# Reading the Interface Between a Minibinder and a Thioesterase

The starting design is a 63-residue minibinder that lays its fourth strand alongside a strand of its target, a thioesterase from Alphaproteobacteria.

Target: MTRHPPGKRADYRWFHTITTRWMDNDVFAHVNNVNYFSYFDTAVTLYEMTEQVVGLLEGPVHCVVAEVACRYHASLAFPDVVHVGIRVASIGRSSVRYEIGVFRNDEDVASAEGHFVHVFVERGAQKPVRIPDDARAKLERIAATGDLLKDQ

Starting design: GSYTLKERDGVYRVIFYDDDGEIIARFRYDVAENTAFLFDAFGRSYSDLTDDDYALMLRLFRQ

This is the structural model for those sequences.
């Protein structure tokens, strides 16, 4: 029994759509819960690439994953369509915390939700660096306006 | 690779190690909250986890 009601599509600022694959299901015909981490990673990475927050394959700075958390409300299964919504909850010196909602098909209520933390690092050395000003400005565009988010 | 596993009060905590003994990731699953956490060691990624590591996480989800 969950103590946190599921979020809504309107709570999120940027969306990516992922189709499920037959191989994603476990033997009980549900999407394997570990695959949700992959959905989070895919959506965040694509947002960062599409909005040019970081260079995926090149440039002096890239992101590494520090933390992923997922709370599961409802199962996904092939051939469900998965809509992954993200927003920025906080921006630190070198890190950004995204909040993520996963929406099954046309449902307005999240099937899962959680957070995803990227740390900006020097490429090669993997040493944390200050988020560049232009990257910070882009991240701020999908921040939750007026929210004080203490999500745990 | 190898791992350590501890359970207390329905919360499972796993540390995954590579063949050199370095931490790949930490996994935590809280059965009561149905909430999973995966923490990468700085500079590591999910691709460093083996099929056996994923199988362990799946087993814990079935608790």
């Amino acid at each position: 029994m969950t103590r946190h009601p599921p979020g809504k599509r309107a709570d999120y600022r940027w969306f990516h759509t992922i189709t499920t694959r037959w191989m994603d299901n476990d033997v009980f015909a549900h999407v394997n819960n570990v695959n949700y981490f992959s959905y989070f990673d895919t959506a965040v990475t694509l947002y960062e690439m599409t909005e040019q927050v970081v260079g995926l394959l090149e440039g002096p700075v890239h992101c590494v994953v520090a933390e992923v958390a997922c709370r599961y409300h409802a199962s996904l299964a092939f051939p469900d369509v998965v809509h992954v919504g993200i927003r920025v909850a906080s921006i630190g010196r070198s890190s950004v915390r995204y909040e993520i909602g996963v929406f099954r098909n046309d449902e307005d209520v999240a099937s899962a939700e959680g957070h995803f933390v990227h740390v900006f690092v020097e490429r090669g050395a993997q040493k944390p660096v200050r988020i560049p000003d232009d990257a910070r400005a882009k991240l701020e565009r999908i921040a939750a306006t007026g929210d004080l988010l203490k999500d745990q | 690779g190898s791992y350590t596993l501890k359970e207390r009060d329905g919360v499972y905590r796993v540390i995954f190690y590579d063949d050199d003994g370095e931490i790949i990731a930490r996994f935590r699953y809280d059965v009561a909250e149905n909430t999973a956490f995966l923490f990468d060691a700085f500079g590591r990624s999910y691709s460093d986890l083996t099929d056996d590591d994923y199988a362990l996480m799946l087993r814990l989800f079935r608790q």

All structures and shifts in binding described here are computed predictions, not measurements.

Binder N34, A36, L38 and D40 make backbone hydrogen bonds with target Y72, C70, V68 and A66, respectively. The following binder loop brings F42 and Y46 against largely nonpolar target surface, and the binder's helix rests on target F28 and N32 through V34. Each design is compared with the best so far, called the reference.

## Design 1

Q: Binder F37 rests on target A69, and binder D40 pairs with the backbone of target A66. Does F37→T/D40→F improve binding, or is it a liability?

A: It improves predicted binding greatly, and this becomes the reference. Binder T37 touches target E67 and A69, while binder F40 keeps the pairing and covers target V65. Threonine suits strands, and phenylalanine suits a nonpolar neighbor better than aspartate does, so either change may contribute.

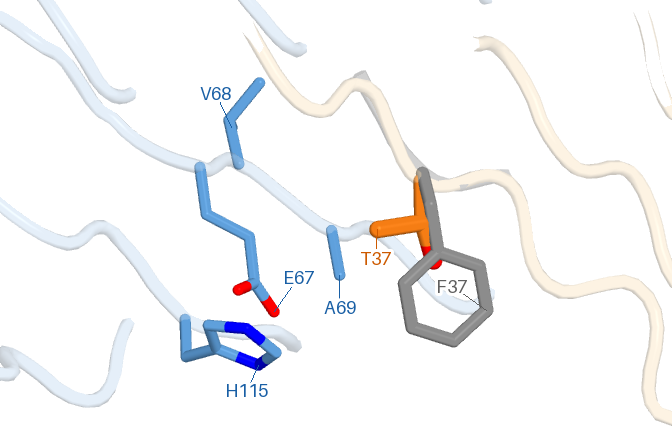
Binder F37→T beside target E67 and A69, with the old side chain gray, the new one orange and target residues blue. The close-ups each come from a single predicted structure, whose polar contacts are dashed; only those that persist from model to model count as bonds in the text.

## Design 2

Q: In the binder's helix, L58 touches target N32 and V34, and binder F61 touches target N33 and Y72. Does L58→E/F61→I help or hurt?

A: It helps in the prediction, and both changes enter the reference. Binder I61 keeps the same partners. Binder E58 hydrogen-bonds to target N33 and to the backbone of N33 and V34. Backbone at the start of a helix welcomes a carboxylate, which may outweigh repulsion from nearby target D26.

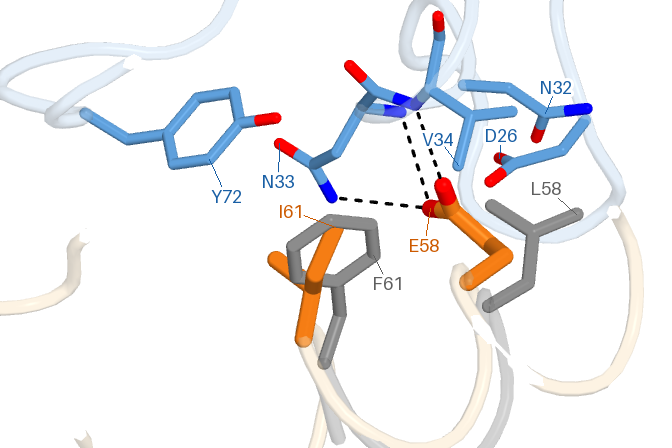
Binder L58→E/F61→I with target D26, N32, N33, V34 and Y72.

## Design 3

Q: Binder E33 forms a salt bridge with target R71, and binder A36 pairs with target C70. What would you expect from E33→K/A36→S?

A: Expect weaker binding, likely, so the reference stays. Binder K33 hardly reaches target R71, while binder S36 adds a hydrogen bond to target Y72. The cost may come from reversing a charge beside arginine, from placing a hydroxyl in a tight space, or both.

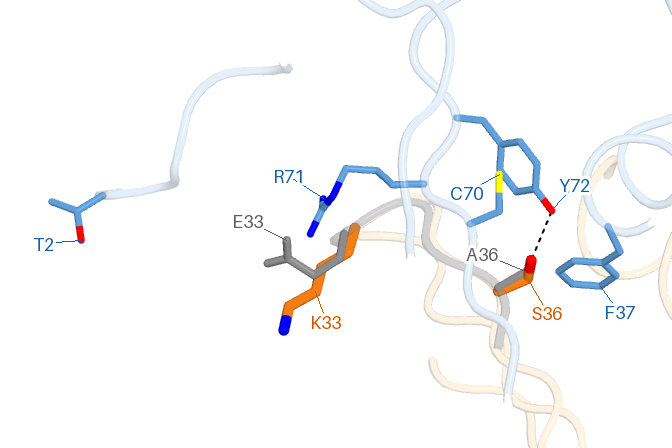
Binder E33→K/A36→S with target C70, R71 and Y72.

## Design 4

Q: Binder F39 lies against target E67, while binder R62 bridges to target D26 and touches F28. Frankly, is F39→Y/R62→N bad news for binding?

A: No, the predicted news is neutral, and neither change is kept. Binder Y39 still meets target E67, and binder N62 hydrogen-bonds to target N33, perhaps making up for the lost salt bridge.

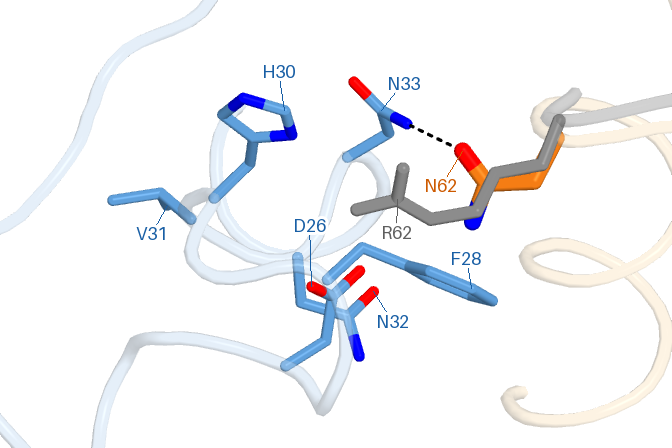
Binder R62→N near target D26, F28 and N33.

## Design 5

Q: Binder E33 bridges to target R71, and binder F42 nestles against target V121, Q126 and P128. Does E33→Y/F42→I leave binding intact?

A: Yes, predicted binding is essentially untouched, and the reference stands. Binder Y33 gives up the salt bridge but reaches target R3, while binder I42 makes no lasting contact. The lost contacts may be dispensable, or offset by new ones.

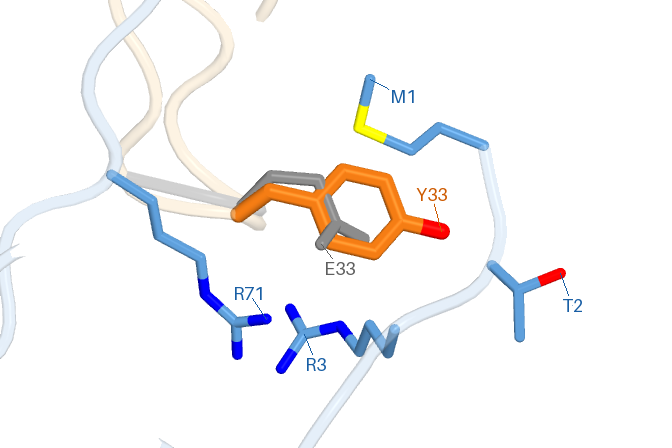
Binder E33→Y near target R3 and R71.

## Design 6

Q: Binder N34 hydrogen-bonds to target Y72 and leans on it, while binder T35 touches target R71. Suppose N34→R/T35→I were present. Would this be a poorer binder?

A: No, it is modelled as about as good, and is not carried forward. Binder R34 retains only the backbone pairing, and binder I35 still touches target R71. The backbone probably matters more here than the side chains.

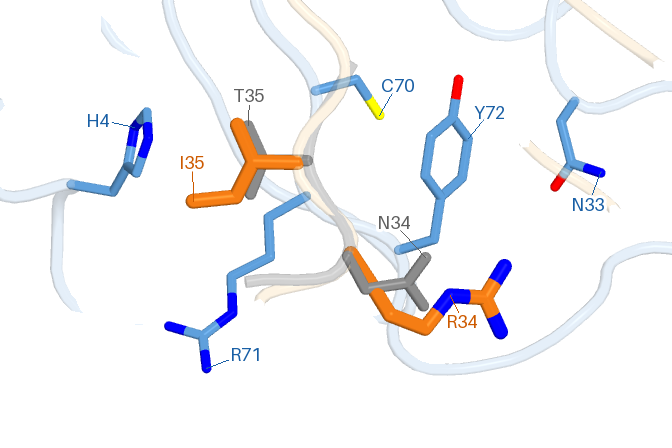
Binder N34→R/T35→I beside target R71 and Y72.

## Design 7

Q: Binder A36 pairs with target C70, and binder R62 meets target D26 and F28. Does A36→Q/R62→N improve binding, or is it a liability?

A: It is a large predicted liability, and is dropped. Binder Q36 reaches target N33, F37 and Y72, but binder L38 loses its packing against target V68, and binder E58 loses a hydrogen bond to target N33. Binder N62 makes little contact. Since design 4 tolerates R62→N, crowding by glutamine is the likelier cause.

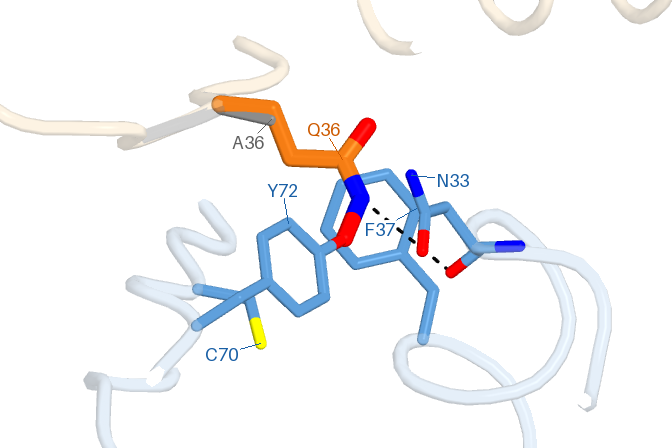
Binder A36→Q among target N33, F37, C70 and Y72.

## Design 8

Q: Binder N34 engages target Y72 through both backbone and side chain, and binder F39 touches target E67. Does N34→A/F39→A help or hurt?

A: Neither, by prediction, so the reference holds. Binder A34 preserves the backbone pairing, and binder A39 still touches target E67. Trimming both side chains has little effect, suggesting that neither bears much load.

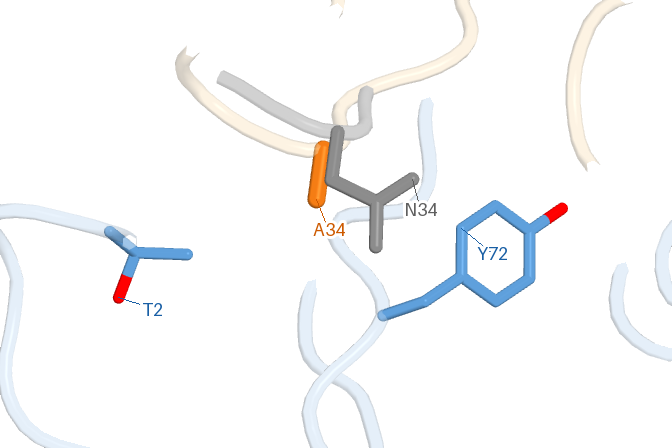
Binder N34→A with target T2 and Y72.

## Design 9

Q: Binder A36 pairs with target C70, and binder F42 covers target V121, Q126 and P128. What would you expect if A36→F/F42→V were applied?

A: Expect much weaker binding; neither change is kept. Binder F36 presses against target F37, V68, A69, C70 and Y72, while binder V42 loses steady contact. Design 5 tolerates a similar loss at position 42, so the new ring probably overfills the space beside the strand.

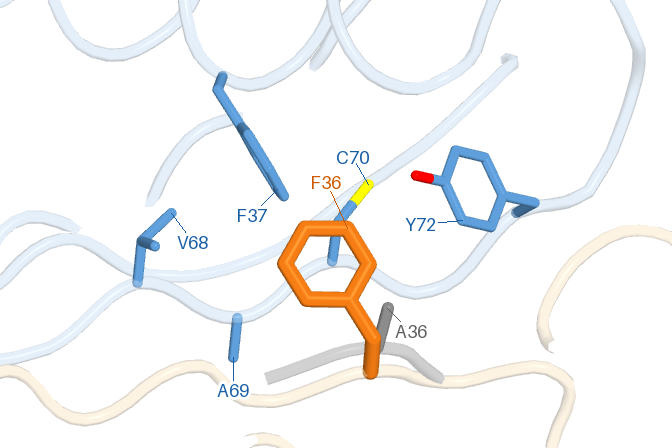
Binder A36→F among target F37, V68, C70 and Y72.

## Design 10

Q: Binder A36 and L38 pair with target C70 and V68, and the leucine also rests on target F37 and V68. Is A36→W/L38→Q bad news?

A: Yes, predicted binding suffers badly, and the reference stays. Binder W36 touches many residues, including target N33, V68 and Y72, but binder Q38 keeps only its backbone bond. Binder N34, Y46 and E58 also lose contacts. Excess bulk and the loss of leucine's nonpolar packing could both be responsible.

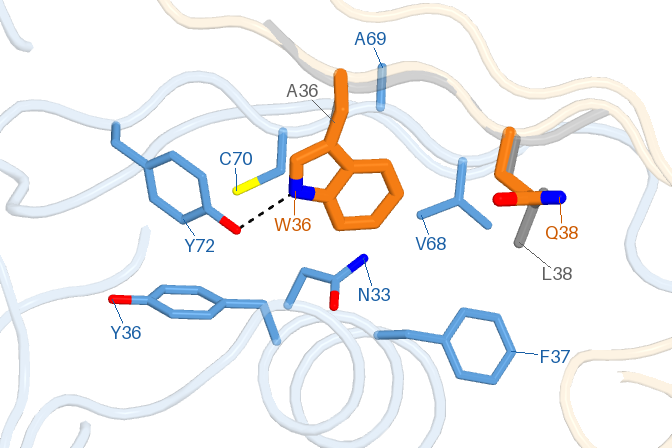
Binder A36→W/L38→Q with target N33, F37, V68 and Y72.

## Design 11

Q: Binder E33 and R62 form salt bridges with target R71 and D26, respectively. Does E33→Y/R62→F leave binding intact?

A: No, it impairs predicted binding and is set aside. Binder Y33 contacts target R3 and R71, and binder F62 lies on target F28, but both bridges are gone. Design 5 tolerates E33→Y, so a wholly nonpolar residue at position 62, or the double loss, may be the problem.

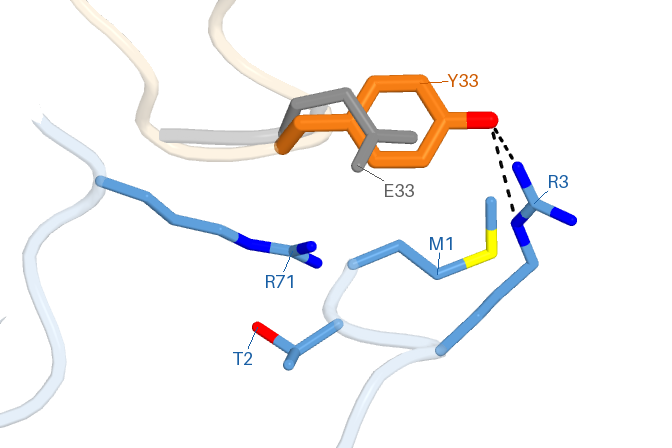
Binder E33→Y with target T2, R3 and R71.

## Design 12

Q: Binder E33 bridges to target R71, and binder F39 touches target E67. Suppose E33→D/F39→R were present. Would binding be poorer?

A: No, it is computed to be about as good, leaving the reference in place. Binder D33 keeps the salt bridge, and binder R39 adds one with target E67. Surface charge pairs compete with water, which may explain why the extra bridge brings no clear gain.

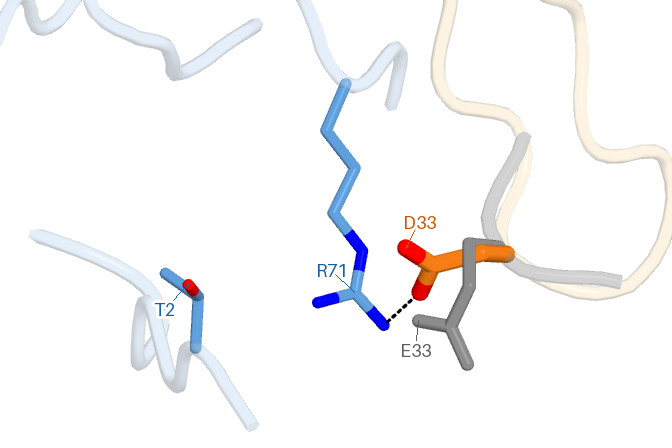
Binder E33→D near target T2 and R71.

## Design 13

Q: Binder T35 touches target R71, and binder F42 meets target V121, Q126 and P128. Does T35→Q/F42→V improve binding, or is it a liability?

A: Neither; it is predicted to be neutral and is not kept. Binder Q35 hydrogen-bonds to target R71, perhaps replacing the bonds that binder E33 now loses there. Binder V42 again lacks a steady partner, which strengthens the case against A36→F in design 9.

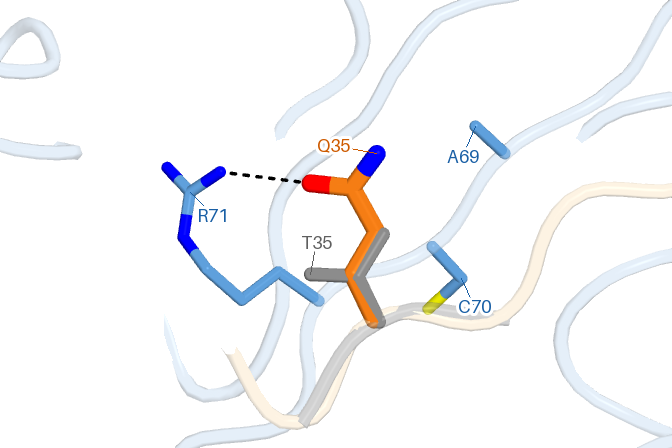
Binder T35→Q beside target A69, C70 and R71.

## Design 14

Q: Binder F27, in the third strand, only grazes target F37, and binder loop residue R44 only grazes target V65. Does F27→Y/R44→V help or hurt?

A: It hurts predicted binding greatly, and the reference stands. The binder shifts on the target: its Y27 has no stable contact, its V44 meets target P128, and its F42 leaves target Q126 and P128 for V64 and A66. The old contacts do not explain so large a loss, though a disturbance within the binder might.

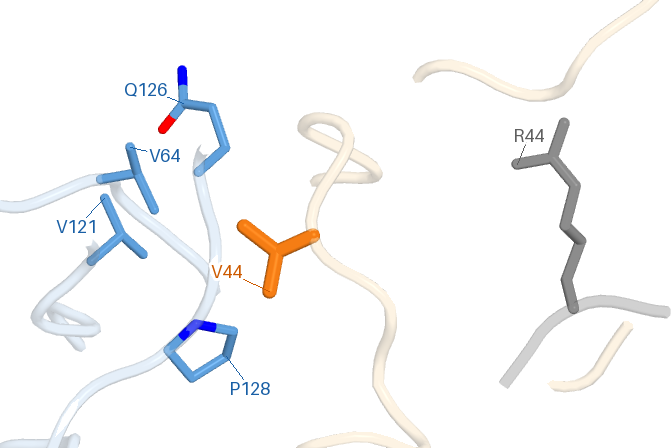
Binder R44→V near target V64, V121, Q126 and P128, with the old binder laid onto the new pose.

## Design 15

Q: In the reference, binder loop residue Y46 touches only target D41. What would you expect from Y46→F?

A: Expect stronger binding, probably; this becomes the reference. Binder F46 contacts target F37, D41, V65, V68 and F116. This single change earns the credit alone. Removing the hydroxyl likely lets the ring settle into a mostly hydrophobic pocket without burying a polar group.

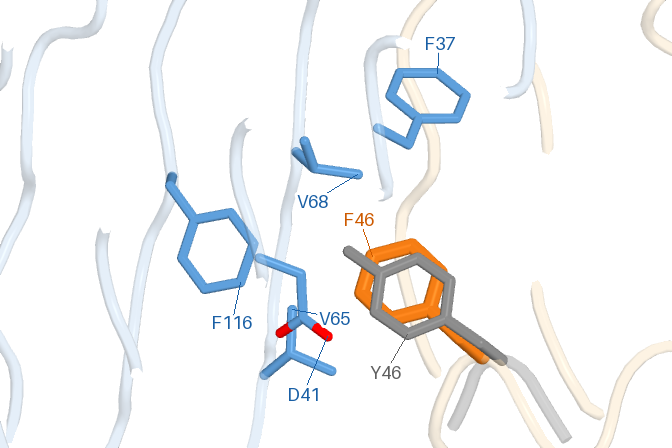
Binder Y46→F among target F37, D41, V65, V68 and F116.

## Design 16

Q: Binder loop residue A32 has no regular target partner, while binder N34 bonds to target Y72. Is A32→N/N34→V bad news for binding?

A: No, the prediction is neutral, and neither change is adopted. Binder N32 just brushes target R3. Binder V34 keeps the backbone pairing with target Y72 and rests against it, again suggesting a permissive position.

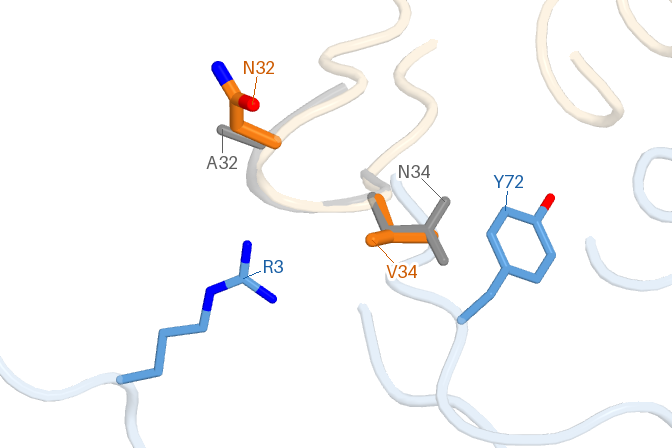
Binder A32→N/N34→V with target R3 and Y72.

## Design 17

Q: Binder R62 lies against target D26 and F28, forming a salt bridge with the aspartate. Does R62→K leave binding intact?

A: Yes, modelled binding is essentially untouched, and the reference keeps arginine. Binder K62 retains the bridge without the packing, so the contact with target F28 seems to matter little.

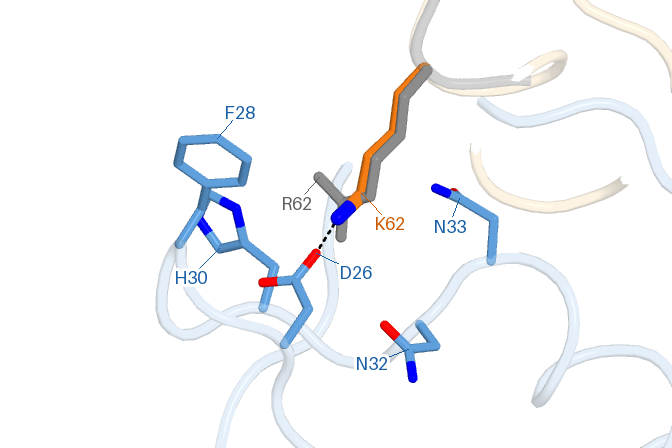
Binder R62→K near target D26 and F28.

## Design 18

Q: Binder R44 skims target V65, and binder F46 sits among target F37, D41, V65, V68 and F116. Suppose R44→L/F46→L were present. Would this be a poorer binder?

A: No, it is predicted to be about as good, and the reference stays. Binder L44 still makes little contact, binder L46 reaches only target F37 and D41, and binder F42 gains target V64. Nonpolar character may matter more at position 46 than the ring itself.

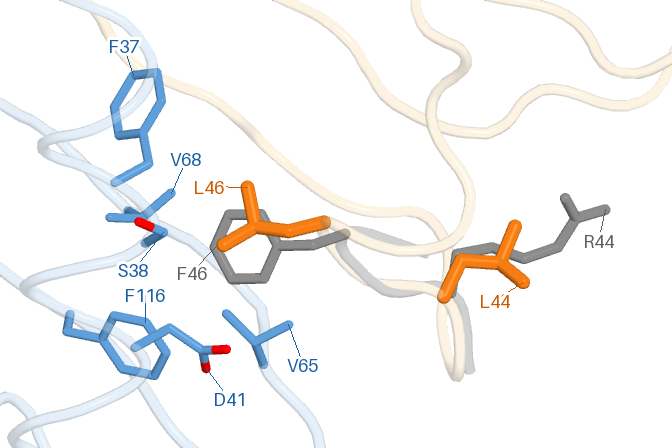
Binder R44→L/F46→L with target F37, D41, V65 and F116.

## What this target wants

The best overall is design 15, which carries F37→T/D40→F/Y46→F/L58→E/F61→I. It is predicted to bind far better than the start, with a confidently modelled interface.

Final design: GSYTLKERDGVYRVIFYDDDGEIIARFRYDVAENTATLFFAFGRSFSDLTDDDYALMERLIRQ

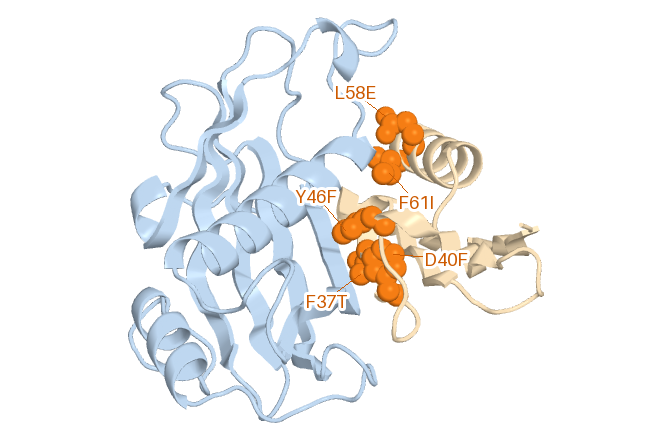
The final complex, with the target pale blue, the binder pale orange and side chains that differ from the start as orange spheres.

The predictions favor a binder strand whose positions 34, 36, 38 and 40 pair with the target's backbone from Y72 to A66. Along it, they favor small alanine at 36, nonpolar leucine at 38, and the jointly introduced threonine at 37 and phenylalanine at 40. Beyond the strand, they favor a hydrophobic side chain without a hydroxyl at binder position 46. In the binder's helix, they favor glutamate at 58, accepting hydrogen bonds from target N33 and V34, together with isoleucine at 61, and probably a positive or polar residue at 62.

Binder positions 34, 35, 39 and 42 appear forgiving. The predictions disfavor every design that enlarges binder A36, especially with a bulky residue, although each carries a second change. They also disfavor the pairs F27→Y/R44→V and E33→Y/R62→F. Extra contacts alone are a poor guide, because a side chain that touches more of the target may also crowd the strand pairing.